# Side-chain recognition of a HicA family toxin by an antibody Fv

The target was a HicA family toxin from a type II toxin-antitoxin system of *Helicobacter winghamensis*, possibly a single domain of the protein.

Target sequence: MQRVSKKAIRNLCESLKLDFIENKAFLKRGGQFIVYKEPQGRMPQYKDALFLSNSLKSIFYFLEAKLKEKLRKETQKEADLYVKQYLQKRAEAKERQKAFKQSKNYQPSFIF

Starting Fv, heavy chain (HC) and light chain (LC): VH: QVQLVQSGAEVRKPGASVKVSCKASGDSIRKFGVSWVRQAPGQGLEWMGSILLIFGYIAYAQKFQGRVTITADESTSTAYMELSSLRSEDTAIYYCARLNLKILRLDSWGKGTLVTVSS VL: DIQMTQSPSTLSASIGDRVTITCRASEGIGQDLAWYQQKPGKAPKLLIYKAFILYSGAPSRFSGSGSGTDFTLTISSLQPDDFATYYCQQHDISSQTFGGGTKLEIK

The predicted pose of the binder on its target:
Amino acid sequence: MQRVSKKAIRNLCESLKLDFIENKAFLKRGGQFIVYKEPQGRMPQYKDALFLSNSLKSIFYFLEAKLKEKLRKETQKEADLYVKQYLQKRAEAKERQKAFKQSKNYQPSFIF
Amino acid sequence: QVQLVQSGAEVRKPGASVKVSCKASGDSIRKFGVSWVRQAPGQGLEWMGSILLIFGYIAYAQKFQGRVTITADESTSTAYMELSSLRSEDTAIYYCARLNLKILRLDSWGKGTLVTVSS
Amino acid sequence: DIQMTQSPSTLSASIGDRVTITCRASEGIGQDLAWYQQKPGKAPKLLIYKAFILYSGAPSRFSGSGSGTDFTLTISSLQPDDFATYYCQQHDISSQTFGGGTKLEIK
């Protein structure tokens, strides 16, 4: 269990290239706490928010979901690379076997 | 290659607390996560929580919420796990492990710290 | 938290056998599953991640498959070094649940 703090939220935002703002003018719209894509270039408005809430806990869960997505993308890149390399090695082995069988030196034997 | 060196065996009475350390060498503790996993005698592996220092992120298993505290000190490259309100069923080997952020798996483990809780 | 159910809890096999161990998640986890090997008195070792990717240094006789809720670890031809306990693990940074383990013993 992690206590939700503004410091934890700011650290997550920085790591995710997002911006975190508190604006009490948005309280009635349910948006005292606001997450924006960084950098914005001007004062953030309600319509520019990626996520907003009156609850720091809800902001944290949104950021946690973004962190999970970021890390999942990295592991998927590693998985995709593995599959690509496997398929390339398989194709190269198939071409070597084809070339070997076409050689005048080809002699059927036990494999192993 | 990351190596994780854990603090020595501990004996505690029920109701006490214990704090186990895990020092990383070979890379900065900021570049990976640290997970804590325990194993009671004759039992399976049980995840307790993780810290991802670069993100300021800590997660705890629901079973240990309120009893476990995980911290890290980047300057000494050391992670800590503190378990409070100890009971006899907390007797276990406590492992720290590197959470590799590229694969999200525990690919380097400490040797474990035996914590014995007895009257 | 997601529940991980392994079967069998104990498996007896002979050298050279093809061995299959299963793991079931209580809800869909995609391919976010790892397999670990543990020998008595030792820390676990990562064997397979992302359900099917062999971790560096793991023998090629190990393979993994599955997606969603049902996963398998297969040893194509059992070797003496493979007698150990095997754990599956679901991983999400907020929850990392291990299965109960499968102890692989000599028949």

The site was mostly helical, spanning Asn11 to Leu16 and Phe60 to Val83, with Met1 and Gln2 at the N-terminus. Numbering is sequential along each chain, and residues without an HC or LC label belong to the target. All structures and binding effects here were computed, and none was measured. Each round was compared with the parent, the best design up to that point.

## Round 1: LC G30L and LC I93P

With LC G30L and I93P, predicted binding was far weaker. No reliable pose emerged. LC Gly30 had made no steady contact, but LC Ile93 in CDR-L3 had rested against Leu67, Lys68 and Leu71, a surface proline may cover poorly.

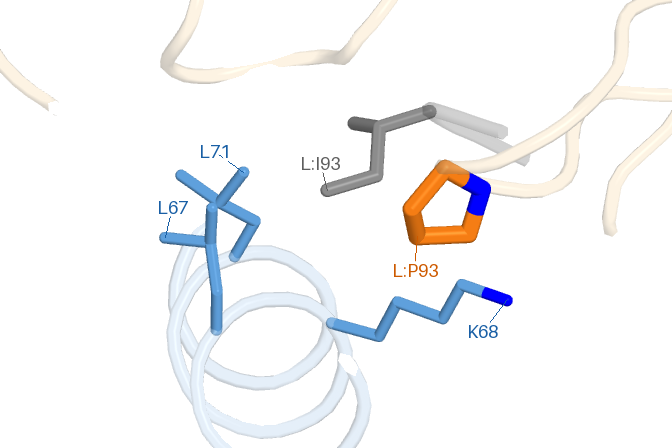
LC I93P overlaid on the parent's pose by Leu67, Lys68 and Leu71, with the old side chain gray, the new orange and target residues blue. Dashes in these pictures mark polar contacts in a single prediction; the description keeps to bonds found in a majority of the models.

## Round 2: HC F55W and LC D32R

The HC F55W and LC D32R variant underperformed in silico. In CDR-H2, tryptophan kept phenylalanine's contacts with Ser15, Leu67 and Leu71. In CDR-L1, a salt bridge to Arg72 gave way to neighboring positive charges, a plausible penalty, and LC Asp92 switched its bridge from Lys68 to Arg72.

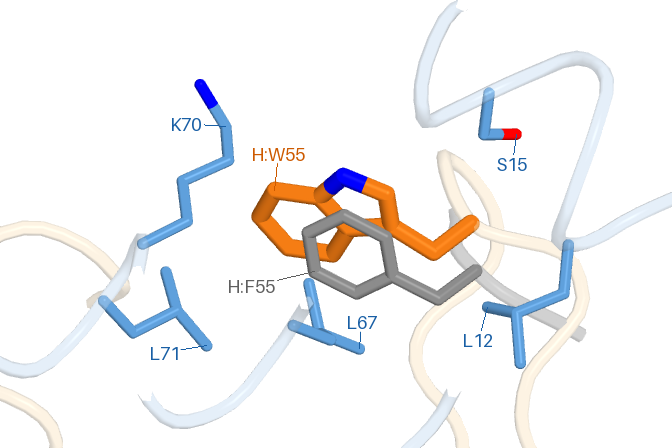
HC F55W near Ser15, Leu67 and Leu71.

## Round 3: HC L52I and LC I53R

Predicted affinity fell sharply with HC L52I and LC I53R. The complex could not be modelled confidently. HC Leu52 had only grazed Leu71, whereas LC Ile53 in CDR-L2 had lain against Ala79 and Tyr82, a largely nonpolar patch that may not suit a charge.

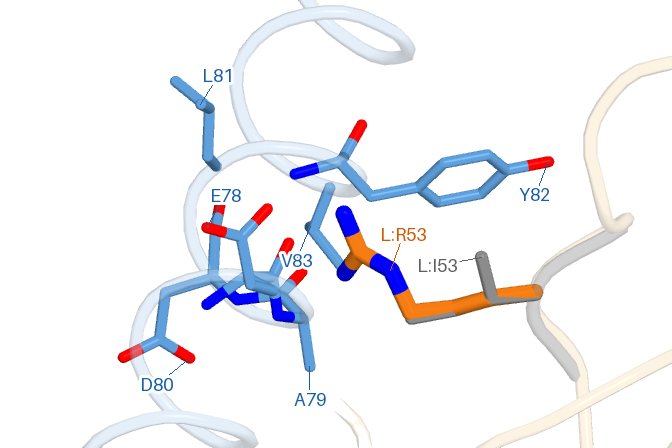
LC I53R overlaid on the parent's pose near Ala79 and Tyr82.

## Round 4: HC I103R and LC I93V

For HC I103R with LC I93V, the predicted effect was negative. HC Ile103 in CDR-H3 had skimmed Thr75, while arginine formed a salt bridge with Glu78. Valine retained isoleucine's partners, and HC Ile58 lost its backbone hydrogen bond to Gln2. These contacts left the decline largely unexplained.

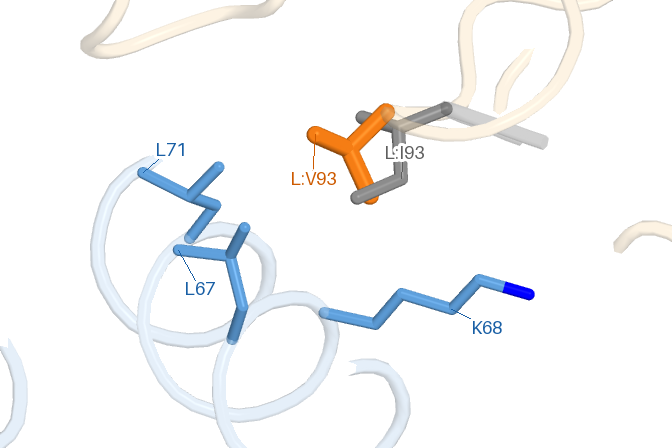
LC I93V beside Leu67, Lys68 and Leu71.

## Round 5: HC G56I and LC I93E

HC G56I and LC I93E were predicted to diminish binding greatly. No dependable pose remained. Isoleucine may have crowded the space by Ala8 and Asn11, which HC Gly56 had brushed, or glutamate may have been ill suited to Leu67 and Leu71.

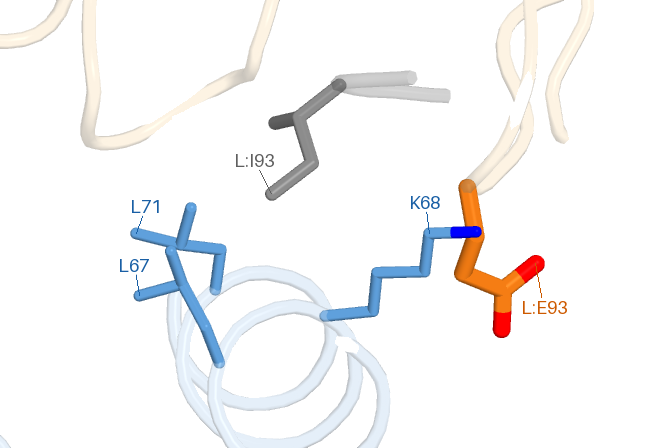
LC I93E overlaid on the parent's pose near Leu67, Lys68 and Leu71.

## Round 6: HC Y57H and LC S94N

Combining HC Y57H with LC S94N made predicted binding much weaker. The pose became uncertain. HC Tyr57 had packed against Phe60, Glu64 and Leu67 and hydrogen-bonded to Glu64, a reach histidine may lack. LC Ser94 had hydrogen-bonded to Lys68.

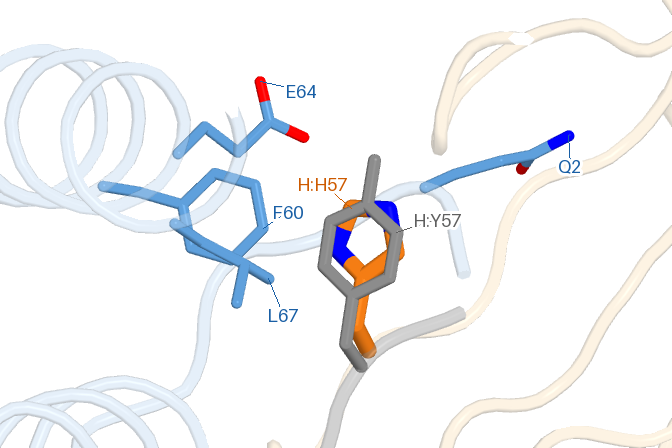
HC Y57H near Phe60, Glu64 and Leu67.

## Round 7: HC L53P and HC I58E

HC L53P and I58E left predicted affinity about level, so the parent stayed. HC position 53 made no steady contact either way. HC Glu58 traded the backbone hydrogen bond to Gln2 for a salt bridge with Arg3, perhaps an even exchange.

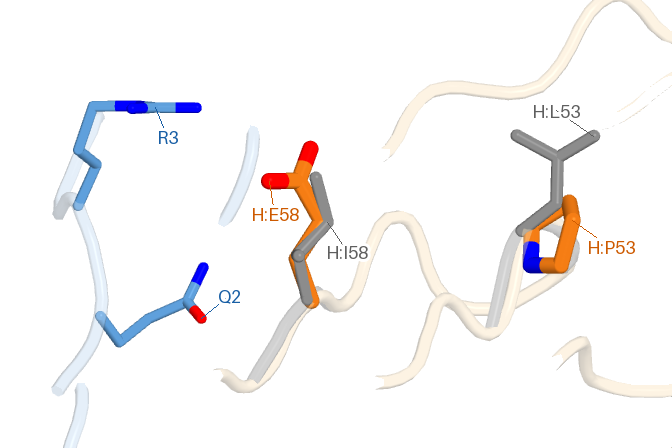
HC I58E and L53P with Gln2 and Arg3.

## Round 8: HC L52S and HC L104D

The variant carrying HC L52S and L104D underperformed badly in silico. It had no convincing pose. HC Leu104 had packed against Leu71, with HC Leu52 at the fringe, so the polar replacements probably deprived that leucine of nonpolar cover.

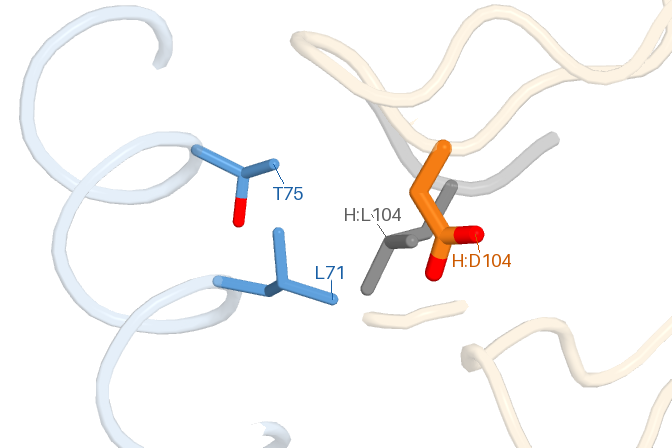
HC L104D near Leu71 and Thr75.

## Round 9: HC K102Y and LC S94W

HC K102Y with LC S94W had a strongly negative predicted effect. The pose was unresolved. HC Lys102 had lightly touched Glu74, Thr75 and Glu78, and LC Ser94 had bonded to Lys68. Bulky rings may have fitted these polar surroundings poorly.

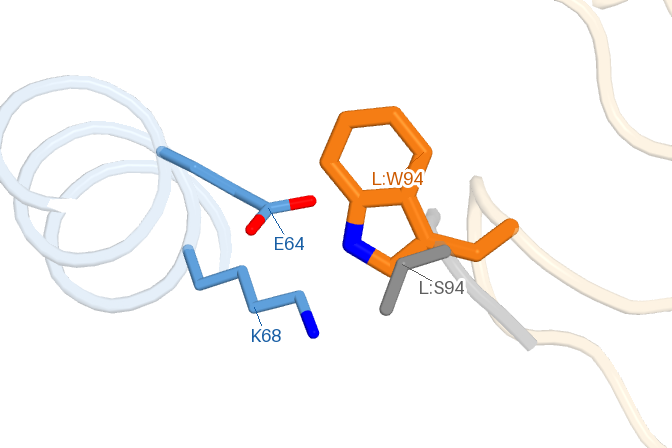
LC S94W near Glu64 and Lys68.

## Round 10: HC L104F and LC I93Y

Under HC L104F and LC I93Y, predicted affinity fell steeply. Phenylalanine still met Leu71. Tyrosine kept Lys68 and Leu71, reached Arg72 and hydrogen-bonded to Thr75, but left Leu67, while LC Asp92 stopped packing against Lys68. The rings may have been too large for a close fit.

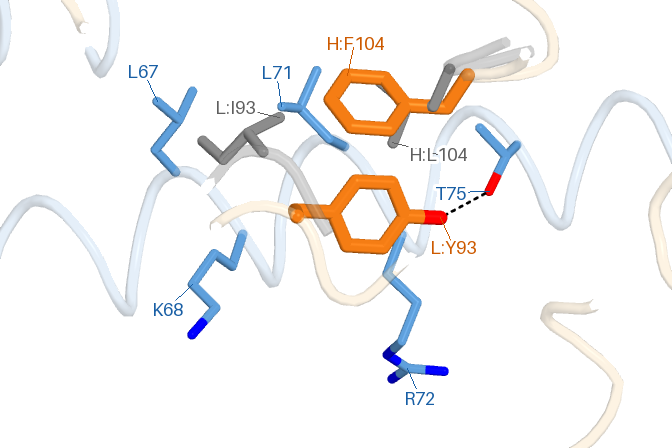
LC I93Y and HC L104F with Leu67, Lys68, Leu71, Arg72 and Thr75.

## Round 11: LC K50V and LC I53V

Predicted binding was essentially unchanged by LC K50V and I53V, which were not kept. Contact between LC position 50 and Ala79 loosened, but LC Val53 held Ala79 and Tyr82, and LC Leu54 joined in against Tyr82. Smaller nonpolar groups seemed tolerable here.

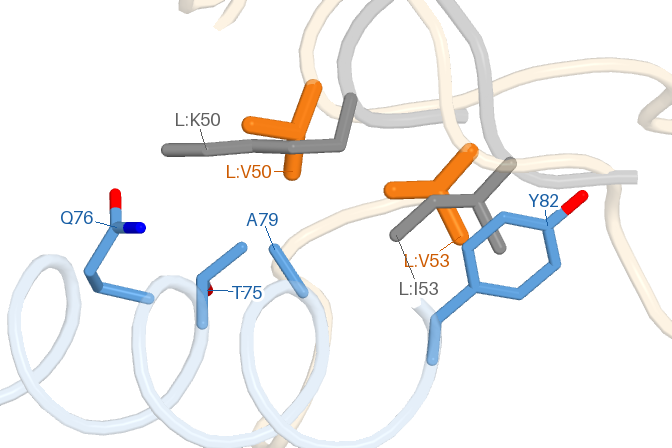
LC I53V and K50V near Thr75, Ala79 and Tyr82.

## Round 12: HC I54F and HC F55Y

With HC I54F and F55Y, the design outperformed the parent in silico and replaced it. HC Phe54 packed against Ser15, where isoleucine had made a backbone hydrogen bond. HC Tyr55 kept Ser15 and Leu67 but released Leu71. Broader aromatic cover of Ser15 may have helped, though neither replacement was tested alone.

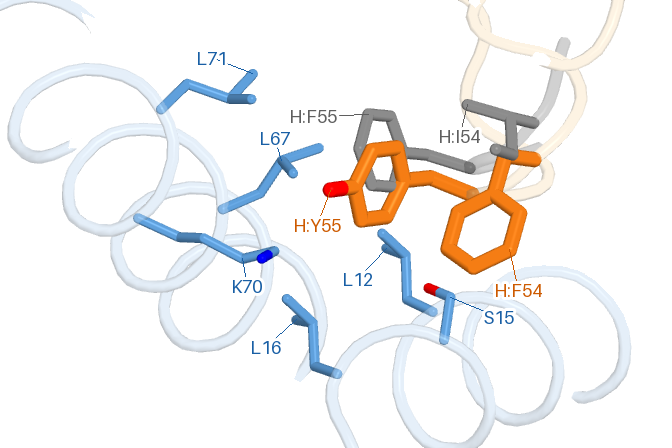
HC F55Y and I54F near Ser15, Leu67, Lys70 and Leu71.

## Round 13: HC G56S and LC S94N

The predicted effect of HC G56S and LC S94N was neutral, and the parent stood. Where glycine had hardly touched, serine hydrogen-bonded to Asn11 and, through the backbone, to Gln2. Asparagine preserved the Lys68 bond and met Glu64. Its tolerance here suggested that HC Y57H was the larger problem in round 6.

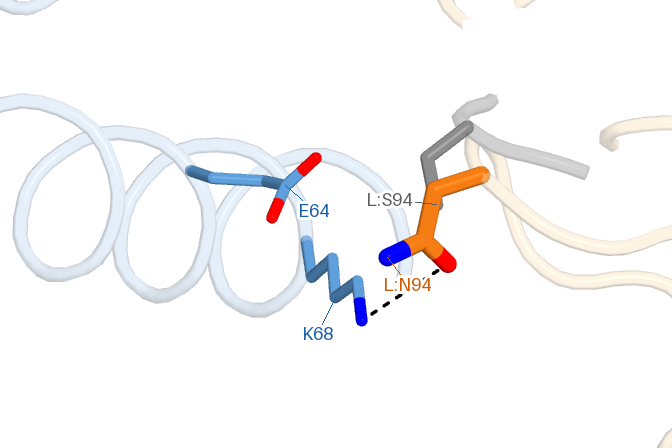
LC S94N beside Glu64 and Lys68.

## Round 14: LC F52H and LC I93Y

LC F52H and I93Y were predicted to diminish binding. Histidine gave up phenylalanine's contact with Val83. Tyrosine kept only Leu71, and LC Ser94 lost its bond to Lys68. As in round 10, a ring at LC position 93 left Leu67, suggesting a shape mismatch.

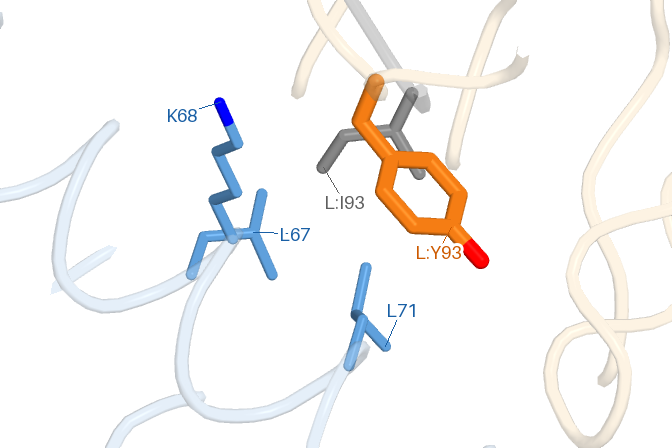
LC I93Y near Leu67, Lys68 and Leu71.

## Round 15: HC Y57E and HC L101I

After HC Y57E and L101I, predicted binding was far weaker. No trustworthy pose was found. HC Leu101 had only skirted Leu71, Glu74 and Thr75. The likelier cause was glutamate, which removed the ring against Phe60 and Leu67 and would put negative charge near Glu64.

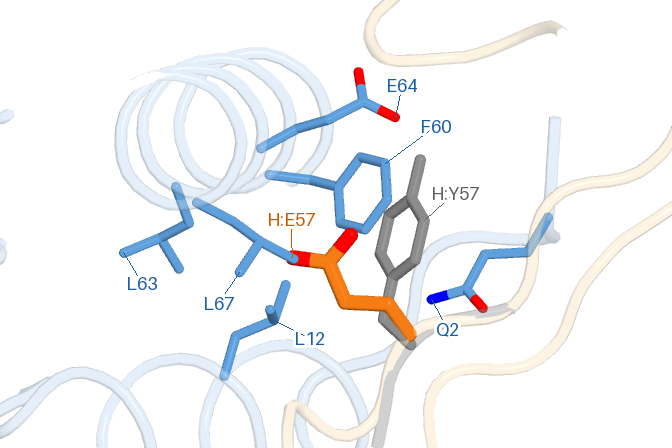
HC Y57E overlaid on the parent's pose near Phe60, Glu64 and Leu67.

## Round 16: LC H91G and LC S94K

Predicted affinity rose with LC H91G and S94K, and this variant became the parent. Lysine exchanged serine's hydrogen bond to Lys68 for packing and a salt bridge with Glu64, while HC Gly56 gained a backbone bond to Gln2. Charge pairing plausibly helped. LC position 91 made no steady contact before or after, but glycine could have altered the loop.

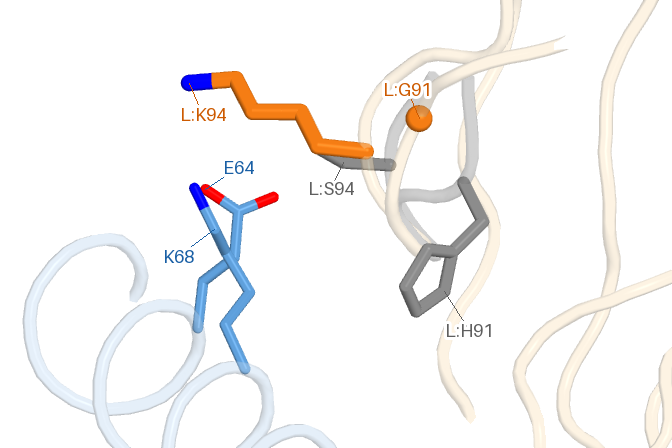
LC S94K and H91G with Glu64 and Lys68.

## Round 17: HC F54L and HC I58P

For HC F54L plus I58P, the predicted effect was heavily negative. Leucine swapped packing against Ser15 for a backbone hydrogen bond. Proline, which has no amide hydrogen, lost Gln2 without the compensating bridge glutamate had found. Bonds from HC Gly56 to Gln2 and HC Gln65 to Met1 also vanished, suggesting a loosened hold on the N-terminus.

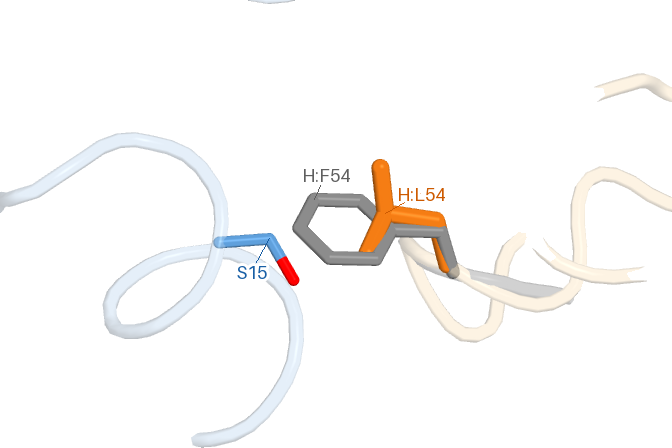
HC F54L beside Ser15.

## Round 18: HC Y57L and LC I53W

HC Y57L with LC I53W underperformed by a wide margin in silico. Tryptophan added Val83 to Ala79 and Tyr82, but leucine lost Phe60, Leu67 and the Glu64 hydrogen bond, merely packing against Glu64. CDR-H2 apparently shifted, as HC Phe54 moved from Ser15 to Asn11, and bonds from HC Tyr55 to Lys70 and HC Ile58 to Gln2 disappeared.

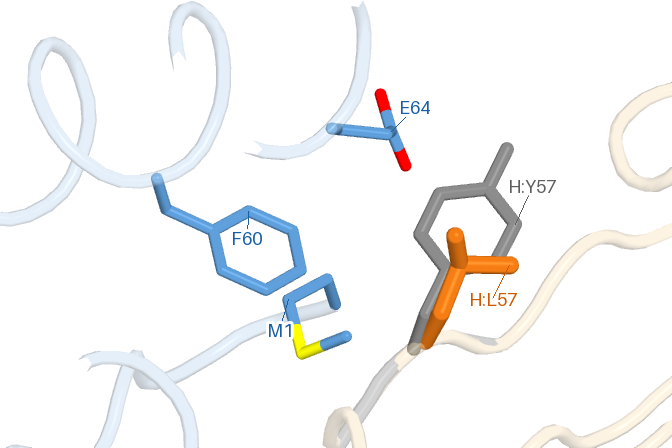
HC Y57L near Phe60 and Glu64, with the parent overlaid on the new pose.

## The resulting design

The best design came from round 16 and carried HC I54F, HC F55Y, LC H91G and LC S94K. Its predicted binding was far stronger than the starting Fv's, with moderate confidence in the modelled interface.

Final sequence: VH: QVQLVQSGAEVRKPGASVKVSCKASGDSIRKFGVSWVRQAPGQGLEWMGSILLFYGYIAYAQKFQGRVTITADESTSTAYMELSSLRSEDTAIYYCARLNLKILRLDSWGKGTLVTVSS VL: DIQMTQSPSTLSASIGDRVTITCRASEGIGQDLAWYQQKPGKAPKLLIYKAFILYSGAPSRFSGSGSGTDFTLTISSLQPDDFATYYCQQGDIKSQTFGGGTKLEIK

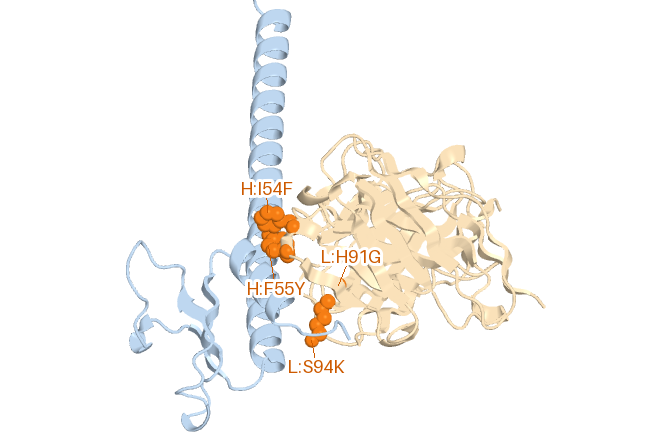
The final complex, with the target pale blue, the binder pale orange and side chains differing from the start as orange spheres.

## What the target wants from a binder

The predictions favored an aromatic CDR-H2: HC Phe54 on Ser15, HC Tyr55 on Ser15, Leu16 and Leu67 with a hydrogen bond to Lys70, and HC Tyr57 spanning Phe60, Glu64 and Leu67. They also favored aliphatic LC Ile93 and HC Leu104 around Leu71, and nonpolar LC Phe52 and Ile53 along Ala79, Tyr82 and Val83. Complementary charges bordered this core, LC Lys94 facing Glu64 and LC Asp92 facing Lys68, while the backbone at HC positions 56 and 58 held Gln2.

Because replacements came in pairs, individual penalties remain inferences. The predictions argued against replacing HC Tyr57 or LC Ile93, putting charge or large rings against Leu71, setting a positive charge beside Arg72, and using proline at HC position 58.